Mutating a minibinder against a YceI-like protein

The starting design was a helical minibinder of 71 residues, modelled with its second helix lying against a lipid/polyisoprenoid-binding YceI-like domain-containing protein from the Terrabacteria group. All structures and effects described here are a model's predictions, plausible but untested by experiment.

The target sequence, possibly one domain of the full protein: MTTGIAKGLTAGTWVIDPAHSTVGFSVRHLMVSKVRGRFTDFDGKLVIGADGTASAEAAIRVDSVTTDNEQRDAHLRTADFFHAAEFPEMTFKSTGFRVDGENFVVDGEFTVRGNTKPVSLDVEFLGVNPGMGQGEVAGFEAKTVVSRRDFGLDIDMPLPDGGAVIGDKITLTLEVEVVKQAS

The starting binder sequence: SAQAYLNHLAEQFDNVASFDKAEKDKLLRNSVIFLWLVEDPAQKAETAALVERMFDEAEANGYGDLVEKYR

At the centre, binder I33 sat among target H75, F81, I155, M157 and I166, flanked on its own helix by R29, N30, F34, W36 and L37. From the first helix, binder Y5 and H8 reached the target loop that runs from I155 to I166, while Y70 on the fourth helix leaned on target H75. Each candidate was made from the best design so far and compared with it.

The first candidate changed N to K at position 30 and Y to R at position 70, where the old side chains touched target M157 and H75, respectively. Predicted affinity fell sharply, and the model found no reliable binding pose. Long, positively charged side chains may suit these packing sites poorly, though neither mutation was tested alone.

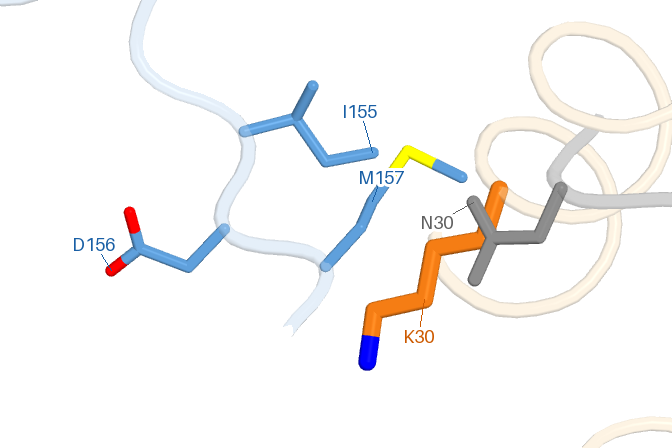
N to K at position 30 is shown near target I155, D156 and M157, with the old side chain in gray, the new one in orange and target residues in blue. Only one of the repeated predictions is pictured each time, with dashes for its possible hydrogen bonds; some don't hold up in repeat predictions, and the text doesn't count them.

Next came R to F at position 29, whose arginine rested against target D80 and I155. The result was a large fall in predicted affinity, with the binder's placement left uncertain. Arginine can offer a hydrocarbon stem to isoleucine and a positive tip to aspartate, and phenylalanine probably met only the first need.

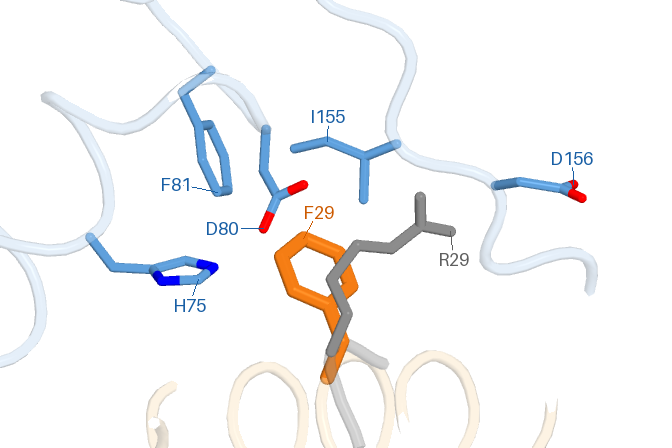
R to F at position 29 is shown with target H75, D80, F81 and I155.

Another candidate combined F to Y at position 34 with L to W at position 37. Binder F34 had touched target L30, and L37 had touched target H29 and I166. Predicted affinity fell, and no dependable pose emerged. The added hydroxyl may have been unwelcome beside a leucine, or the tryptophan too bulky for its site.

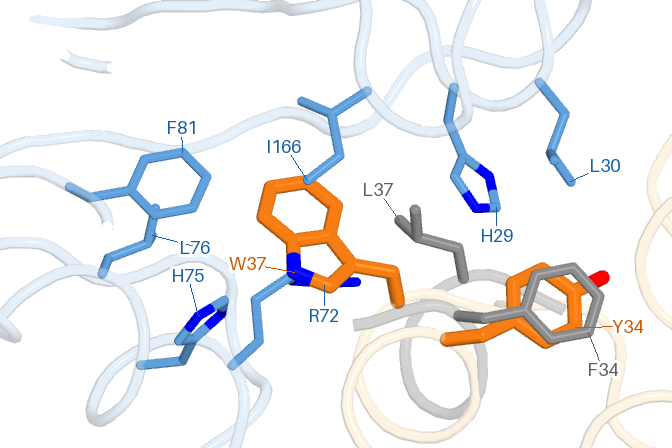
L to W at position 37 and F to Y at position 34 appear with target H29, L30 and I166.

Y to M at position 5 was tried with I to A at position 33. The tyrosine lay on target M157, L159 and V165, and the isoleucine filled the central patch around target F81. Predicted affinity dropped steeply. The new contacts could not be trusted, but both mutations shrink well-packed side chains and plausibly left less nonpolar surface buried.

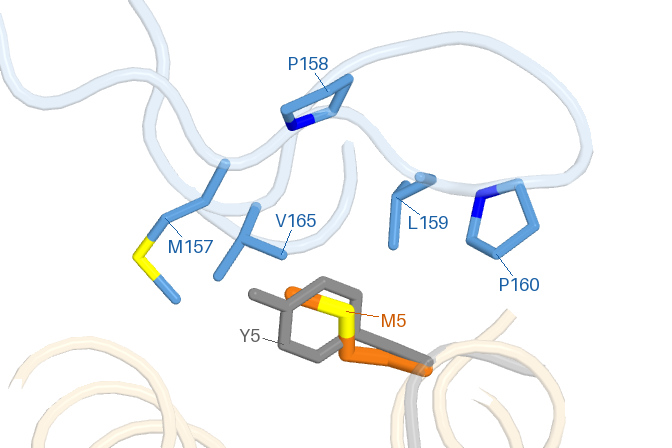
Y to M at position 5 is overlaid on the earlier design's pose, beside target M157, L159 and V165.

The following candidate carried A to I at position 4, which grazed target P160 and D161, and L to E at position 37, beside target H29 and I166. It lost a great deal of predicted affinity and had no convincing pose. A likely cause was the cost of taking a charged glutamate out of water, although the isoleucine could have contributed.

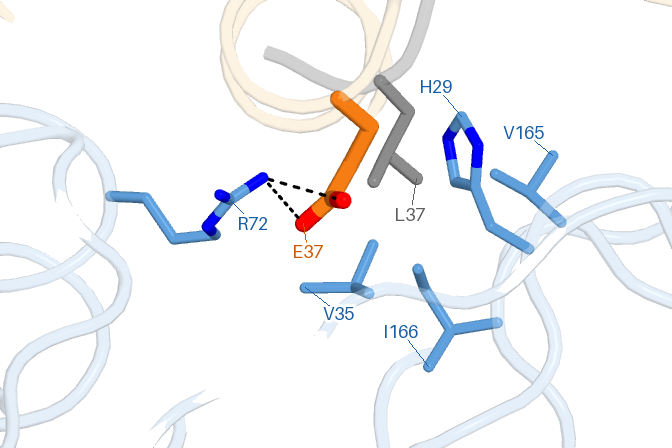
L to E at position 37 is shown among target H29, V35, R72 and I166.

Three mutations then came together: I to V at position 33, F to Y at position 34 and W to F at position 36. Binder I33 occupied the central patch, F34 met target L30, and W36 lay against target Q71 and R72, with a backbone hydrogen bond to the latter. Predicted affinity fell a long way, and the model could not settle the complex. Even conservative substitutions may add up to a poor fit at the heart of an interface.

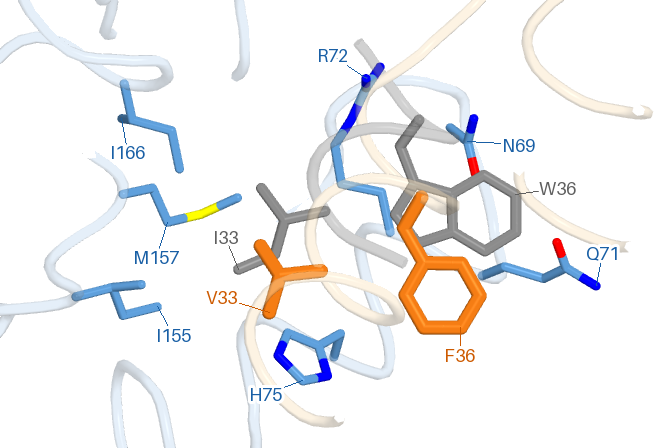
I to V at position 33 and W to F at position 36 appear with target Q71, R72, H75 and M157.

L to G at position 37 removed the side chain that touched target H29 and I166. Predicted affinity rose, making this the best design so far. Binder G37 and I33 both formed backbone hydrogen bonds to target H29, and binder W36 traded target Q71 for F81 and I166, while binder H8 left target P160. Losing the side chain apparently let the helix settle closer to the target strand.

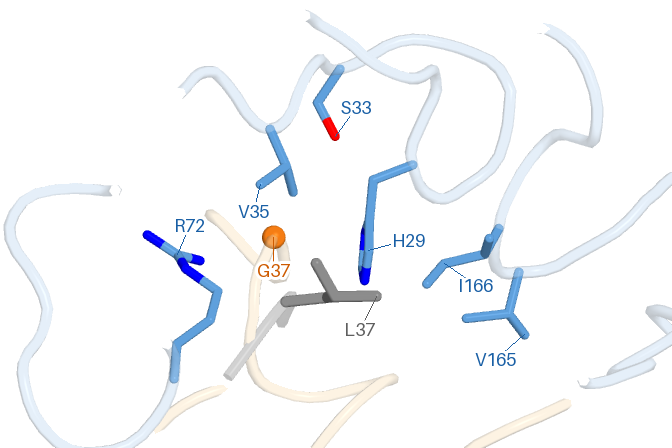
L to G at position 37 is shown with target H29, S33, V35 and I166.

With G37 carried forward, a candidate changed W to M at position 36, E to N at position 39 and R to S at position 71. The tryptophan now nestled among target R72, L76, F81 and I166, whereas the other two only brushed target S33 and Q71, respectively. There was a steep fall in predicted affinity and no trustworthy pose. Loss of the broad tryptophan ring is the likeliest explanation, though it was not isolated.

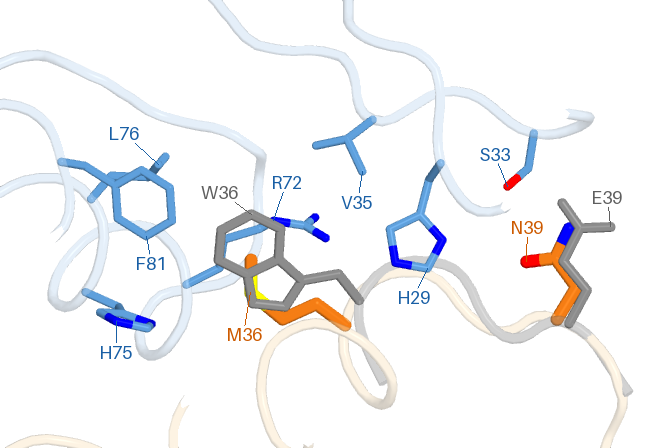
W to M at position 36 and E to N at position 39 are overlaid on the earlier pose, near target S33, R72, L76 and F81.

F to M at position 34 replaced a residue that touched target L30 and V165 and made a backbone hydrogen bond to target H29. Predicted affinity fell heavily, leaving the binding mode unresolved. In this glycine-containing helix, flexible methionine may have been unable to supply the support of a rigid ring.

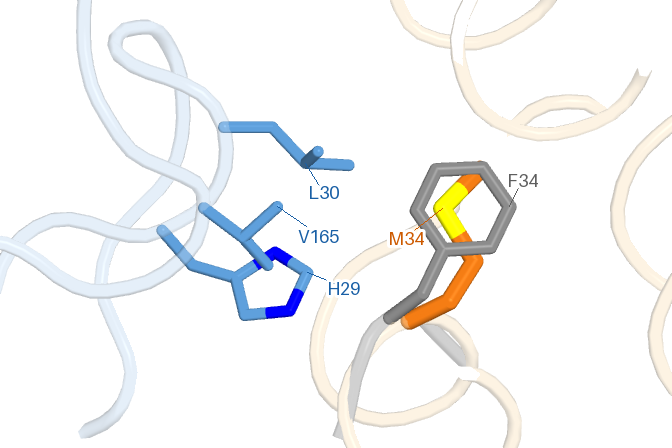
F to M at position 34 is shown beside target H29, L30 and V165.

The next mutations were Y to Q at position 5, R to F at position 29 and N to S at position 30. Binder Y5 covered target M157, L159, P160 and V165, R29 met target D80 and I155, and N30 met target M157. Predicted affinity sank far below that of the best design so far, with no reliable pose. Phenylalanine at position 29 had already fared badly alone, and polar glutamine probably matched the nonpolar loop poorly.

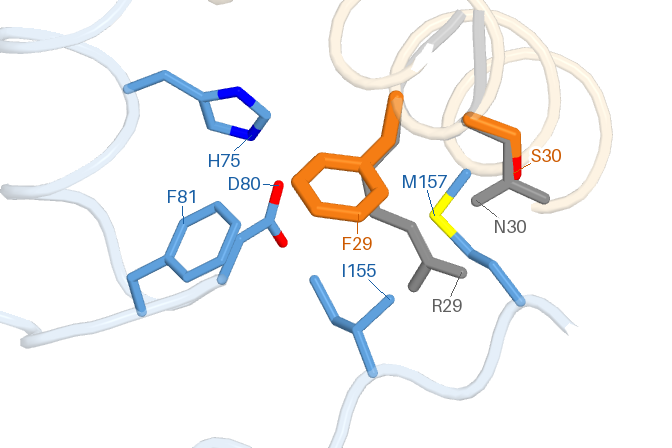
R to F at position 29 and N to S at position 30 are overlaid on the earlier pose, with target D80, I155 and M157.

S to L at position 1 was paired with G to L at position 37. The old residues made backbone hydrogen bonds to target D161 and H29, respectively. Predicted affinity fell. Binder L1 reached target M31 and L159, and L37 regained target H29 and I166, but binder I33 lost its hydrogen bond to H29 and W36 withdrew from target F81 and I166. Leucine seemed to undo the arrangement that glycine had allowed.

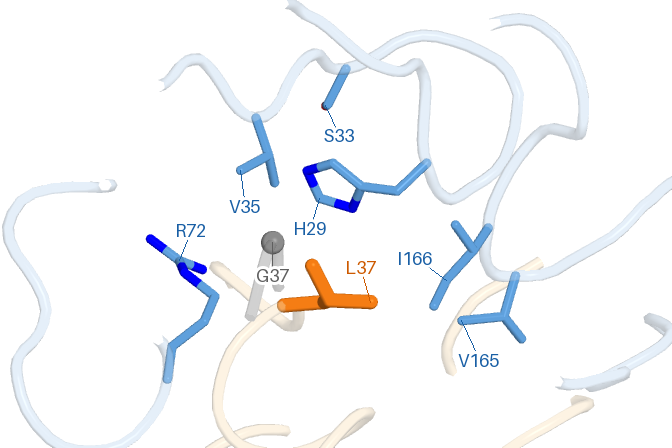
G to L at position 37 is shown with target H29, V35 and I166.

Another pair was L to R at position 35 and K to Q at position 69. The leucine had no lasting contact with the target, while the lysine formed a salt bridge with target D80. Predicted affinity fell markedly, and the binder could not be placed with confidence. Losing the charge pair may have mattered in this setting, but the two effects could not be separated.

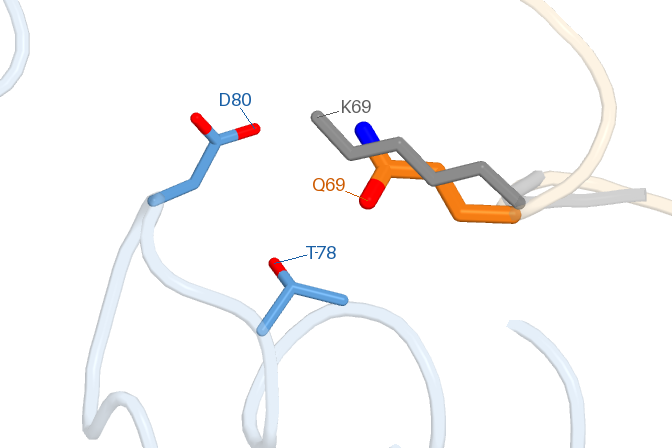
K to Q at position 69 is shown near target T78 and D80.

A further candidate joined F to M at position 34, L to R at position 35 and G to L at position 37. Binder F34 touched target L30 and V165, both F34 and G37 made backbone hydrogen bonds to target H29, and L35 had no regular partner. Predicted affinity rose, and all three mutations were carried forward.

Binder M34 now lay against target M157 and V165, and L37 against target H29 and L30, while R35 made no steady contact. Elsewhere, binder A2, Y5 and V32 gained target L30, P158 and H75, respectively, although some contacts went, including the hydrogen bond from binder I33 to target H29. Each mutation had previously appeared in a candidate whose predicted affinity fell. Together they seem to have allowed a different packing arrangement, which suggests how much a side chain's value depends on its neighbours.

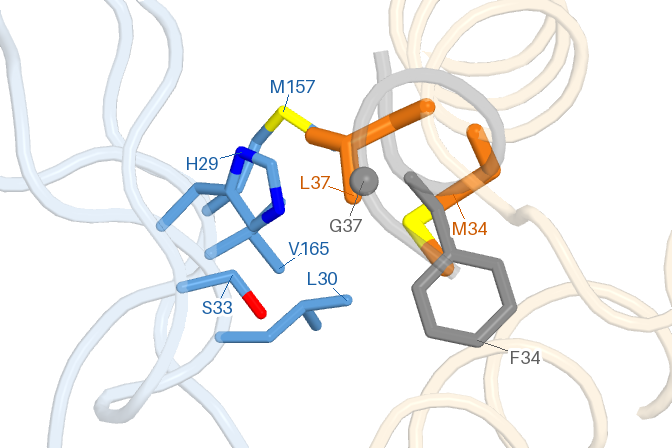
F to M at position 34 and G to L at position 37 appear with target H29, L30, M157 and V165.

On that design, L to Q at position 37 was combined with K to H at position 69. The leucine touched target H29 and L30, and the lysine still paired with target D80. A large fall in predicted affinity followed, without a dependable pose. A polar amide in the leucine's site, the loss of the salt bridge, or both could have been responsible.

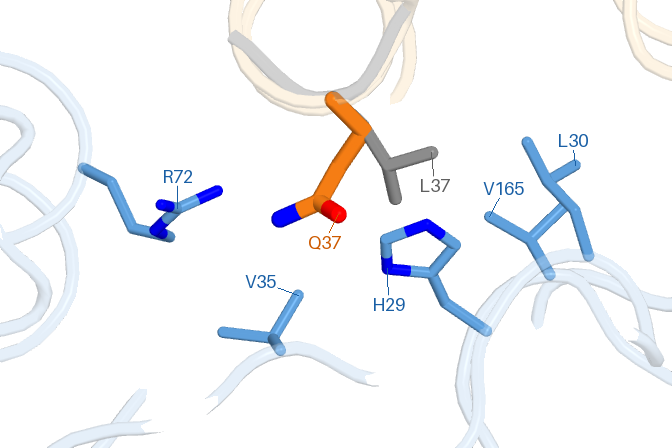
L to Q at position 37 is overlaid on the earlier pose, among target H29, L30 and V35.

Then came V to A at position 32, K to G at position 69 and Y to V at position 70. Binder V32 rested on target H75, while K69 and Y70 held target D80 through a salt bridge and a hydrogen bond. Predicted affinity dropped sharply. The smaller replacements only skimmed target H75, T78 and D80. Binder K26 and N30 found polar contacts with target D156, but these apparently could not make up for the weakened flank, and glycine may also have loosened the fourth helix.

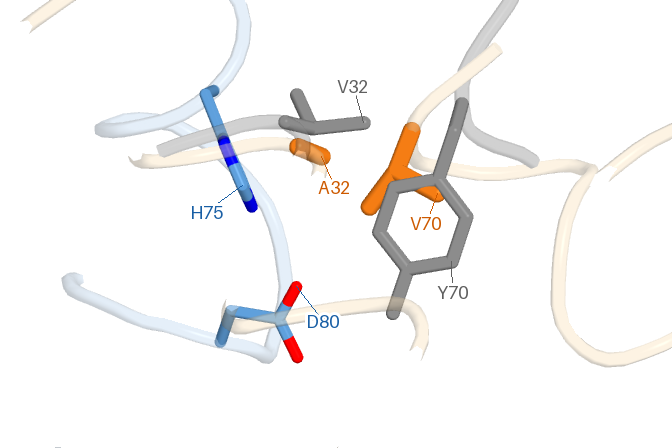
Y to V at position 70 and V to A at position 32 are shown with target H75 and D80.

A to P at position 4 was tried alongside K to Q at position 69. The alanine touched target P160, and the lysine made its salt bridge to target D80. Predicted affinity rose, and this became the best design so far. Binder Q69 settled against target T78 and Y70 regained target H75, while P4 scarcely reached P160 and binder S1 and A2 lost their contacts with target D161 and L30. Better packing by the fourth helix may have outweighed the salt bridge, and proline is often tolerated near the start of a helix. The contacts do not establish which mutation helped, or why glutamine fared differently in its earlier pairing.

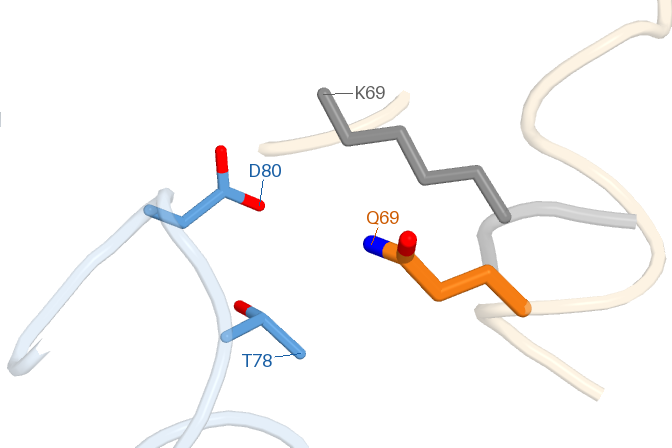
K to Q at position 69 is shown beside target T78 and D80.

With P4 and Q69 retained, L to E at position 37 replaced a side chain now touching target H29 and M31. Predicted affinity fell steeply, and no credible pose remained. This time glutamate was the only mutation, strengthening the inference that the site accommodates a negative charge poorly.

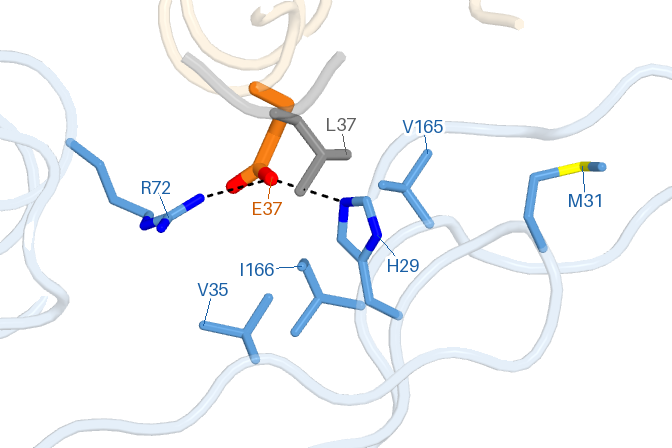
L to E at position 37 is shown among target H29, M31, V35 and I166.

R to Q at position 29 was combined with N to S at position 30. The arginine lay against target D80 and I155, and the asparagine against target M157. The fall in predicted affinity was large. Both new residues kept those partners, and Q29 even added a hydrogen bond to D80. However, binder Y5 lost target M157 and V165, and I33 lost target F81. The shorter side chains may have shifted the binder at the expense of nonpolar packing, a loss that new hydrogen bonds did not repay.

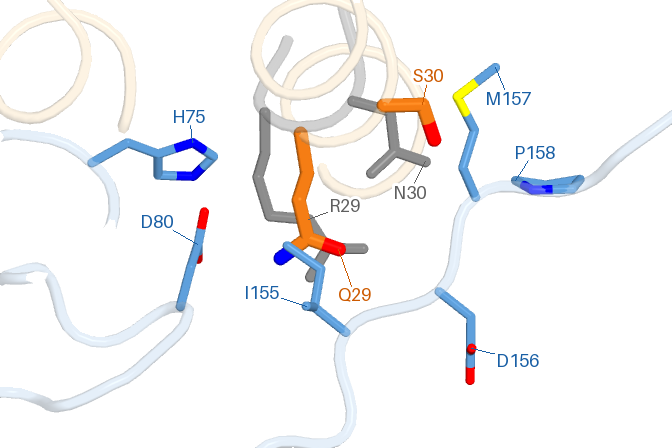
R to Q at position 29 and N to S at position 30 appear with target D80, I155 and M157.

The best design overall differed from the start by A to P at position 4, F to M at position 34, L to R at position 35 and K to Q at position 69. Position 37 had passed through glycine and returned to leucine. Its predicted affinity was far above that of the starting design, and its interface was modelled with confidence.

The final binder sequence: SAQPYLNHLAEQFDNVASFDKAEKDKLLRNSVIMRWLVEDPAQKAETAALVERMFDEAEANGYGDLVEQYR

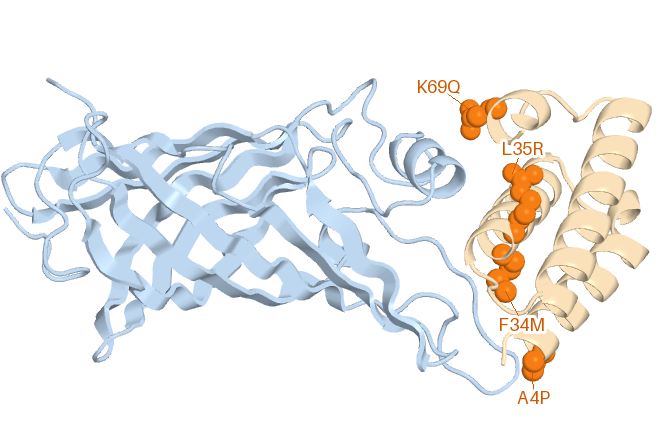
The whole final complex is shown with the target in pale blue, the binder in pale orange and the side chains that differ from the start as orange spheres.

Against this target, the predictions favor a largely nonpolar face on the binder's second helix. That means isoleucine at position 33 against target H75, F81 and M157, tryptophan at 36 against target R72 and F81, and valine at 32 beside target H75. Position 37 suits leucine or, with different neighbours, glycine, and methionine at 34 was favored only together with binder R35 and L37. Around this core, the model prefers tyrosine at 5 on the target's nonpolar loop, arginine at 29 between target D80 and I155, and asparagine at 30 on target M157. On the fourth helix, it favors tyrosine at 70 spanning target H75 and D80, with a long polar side chain at 69, which was glutamine in the design carrying P4.

The predictions argue against glutamate at position 37 and phenylalanine at 29. Less directly, since the mutations came in groups, they also discourage glutamine or tryptophan at 37 and smaller side chains at 5, 29, 30, 33, 36 and 70. They favor judging mutations in combination, with more attention to the packing of the whole interface than to any single hydrogen bond or salt bridge.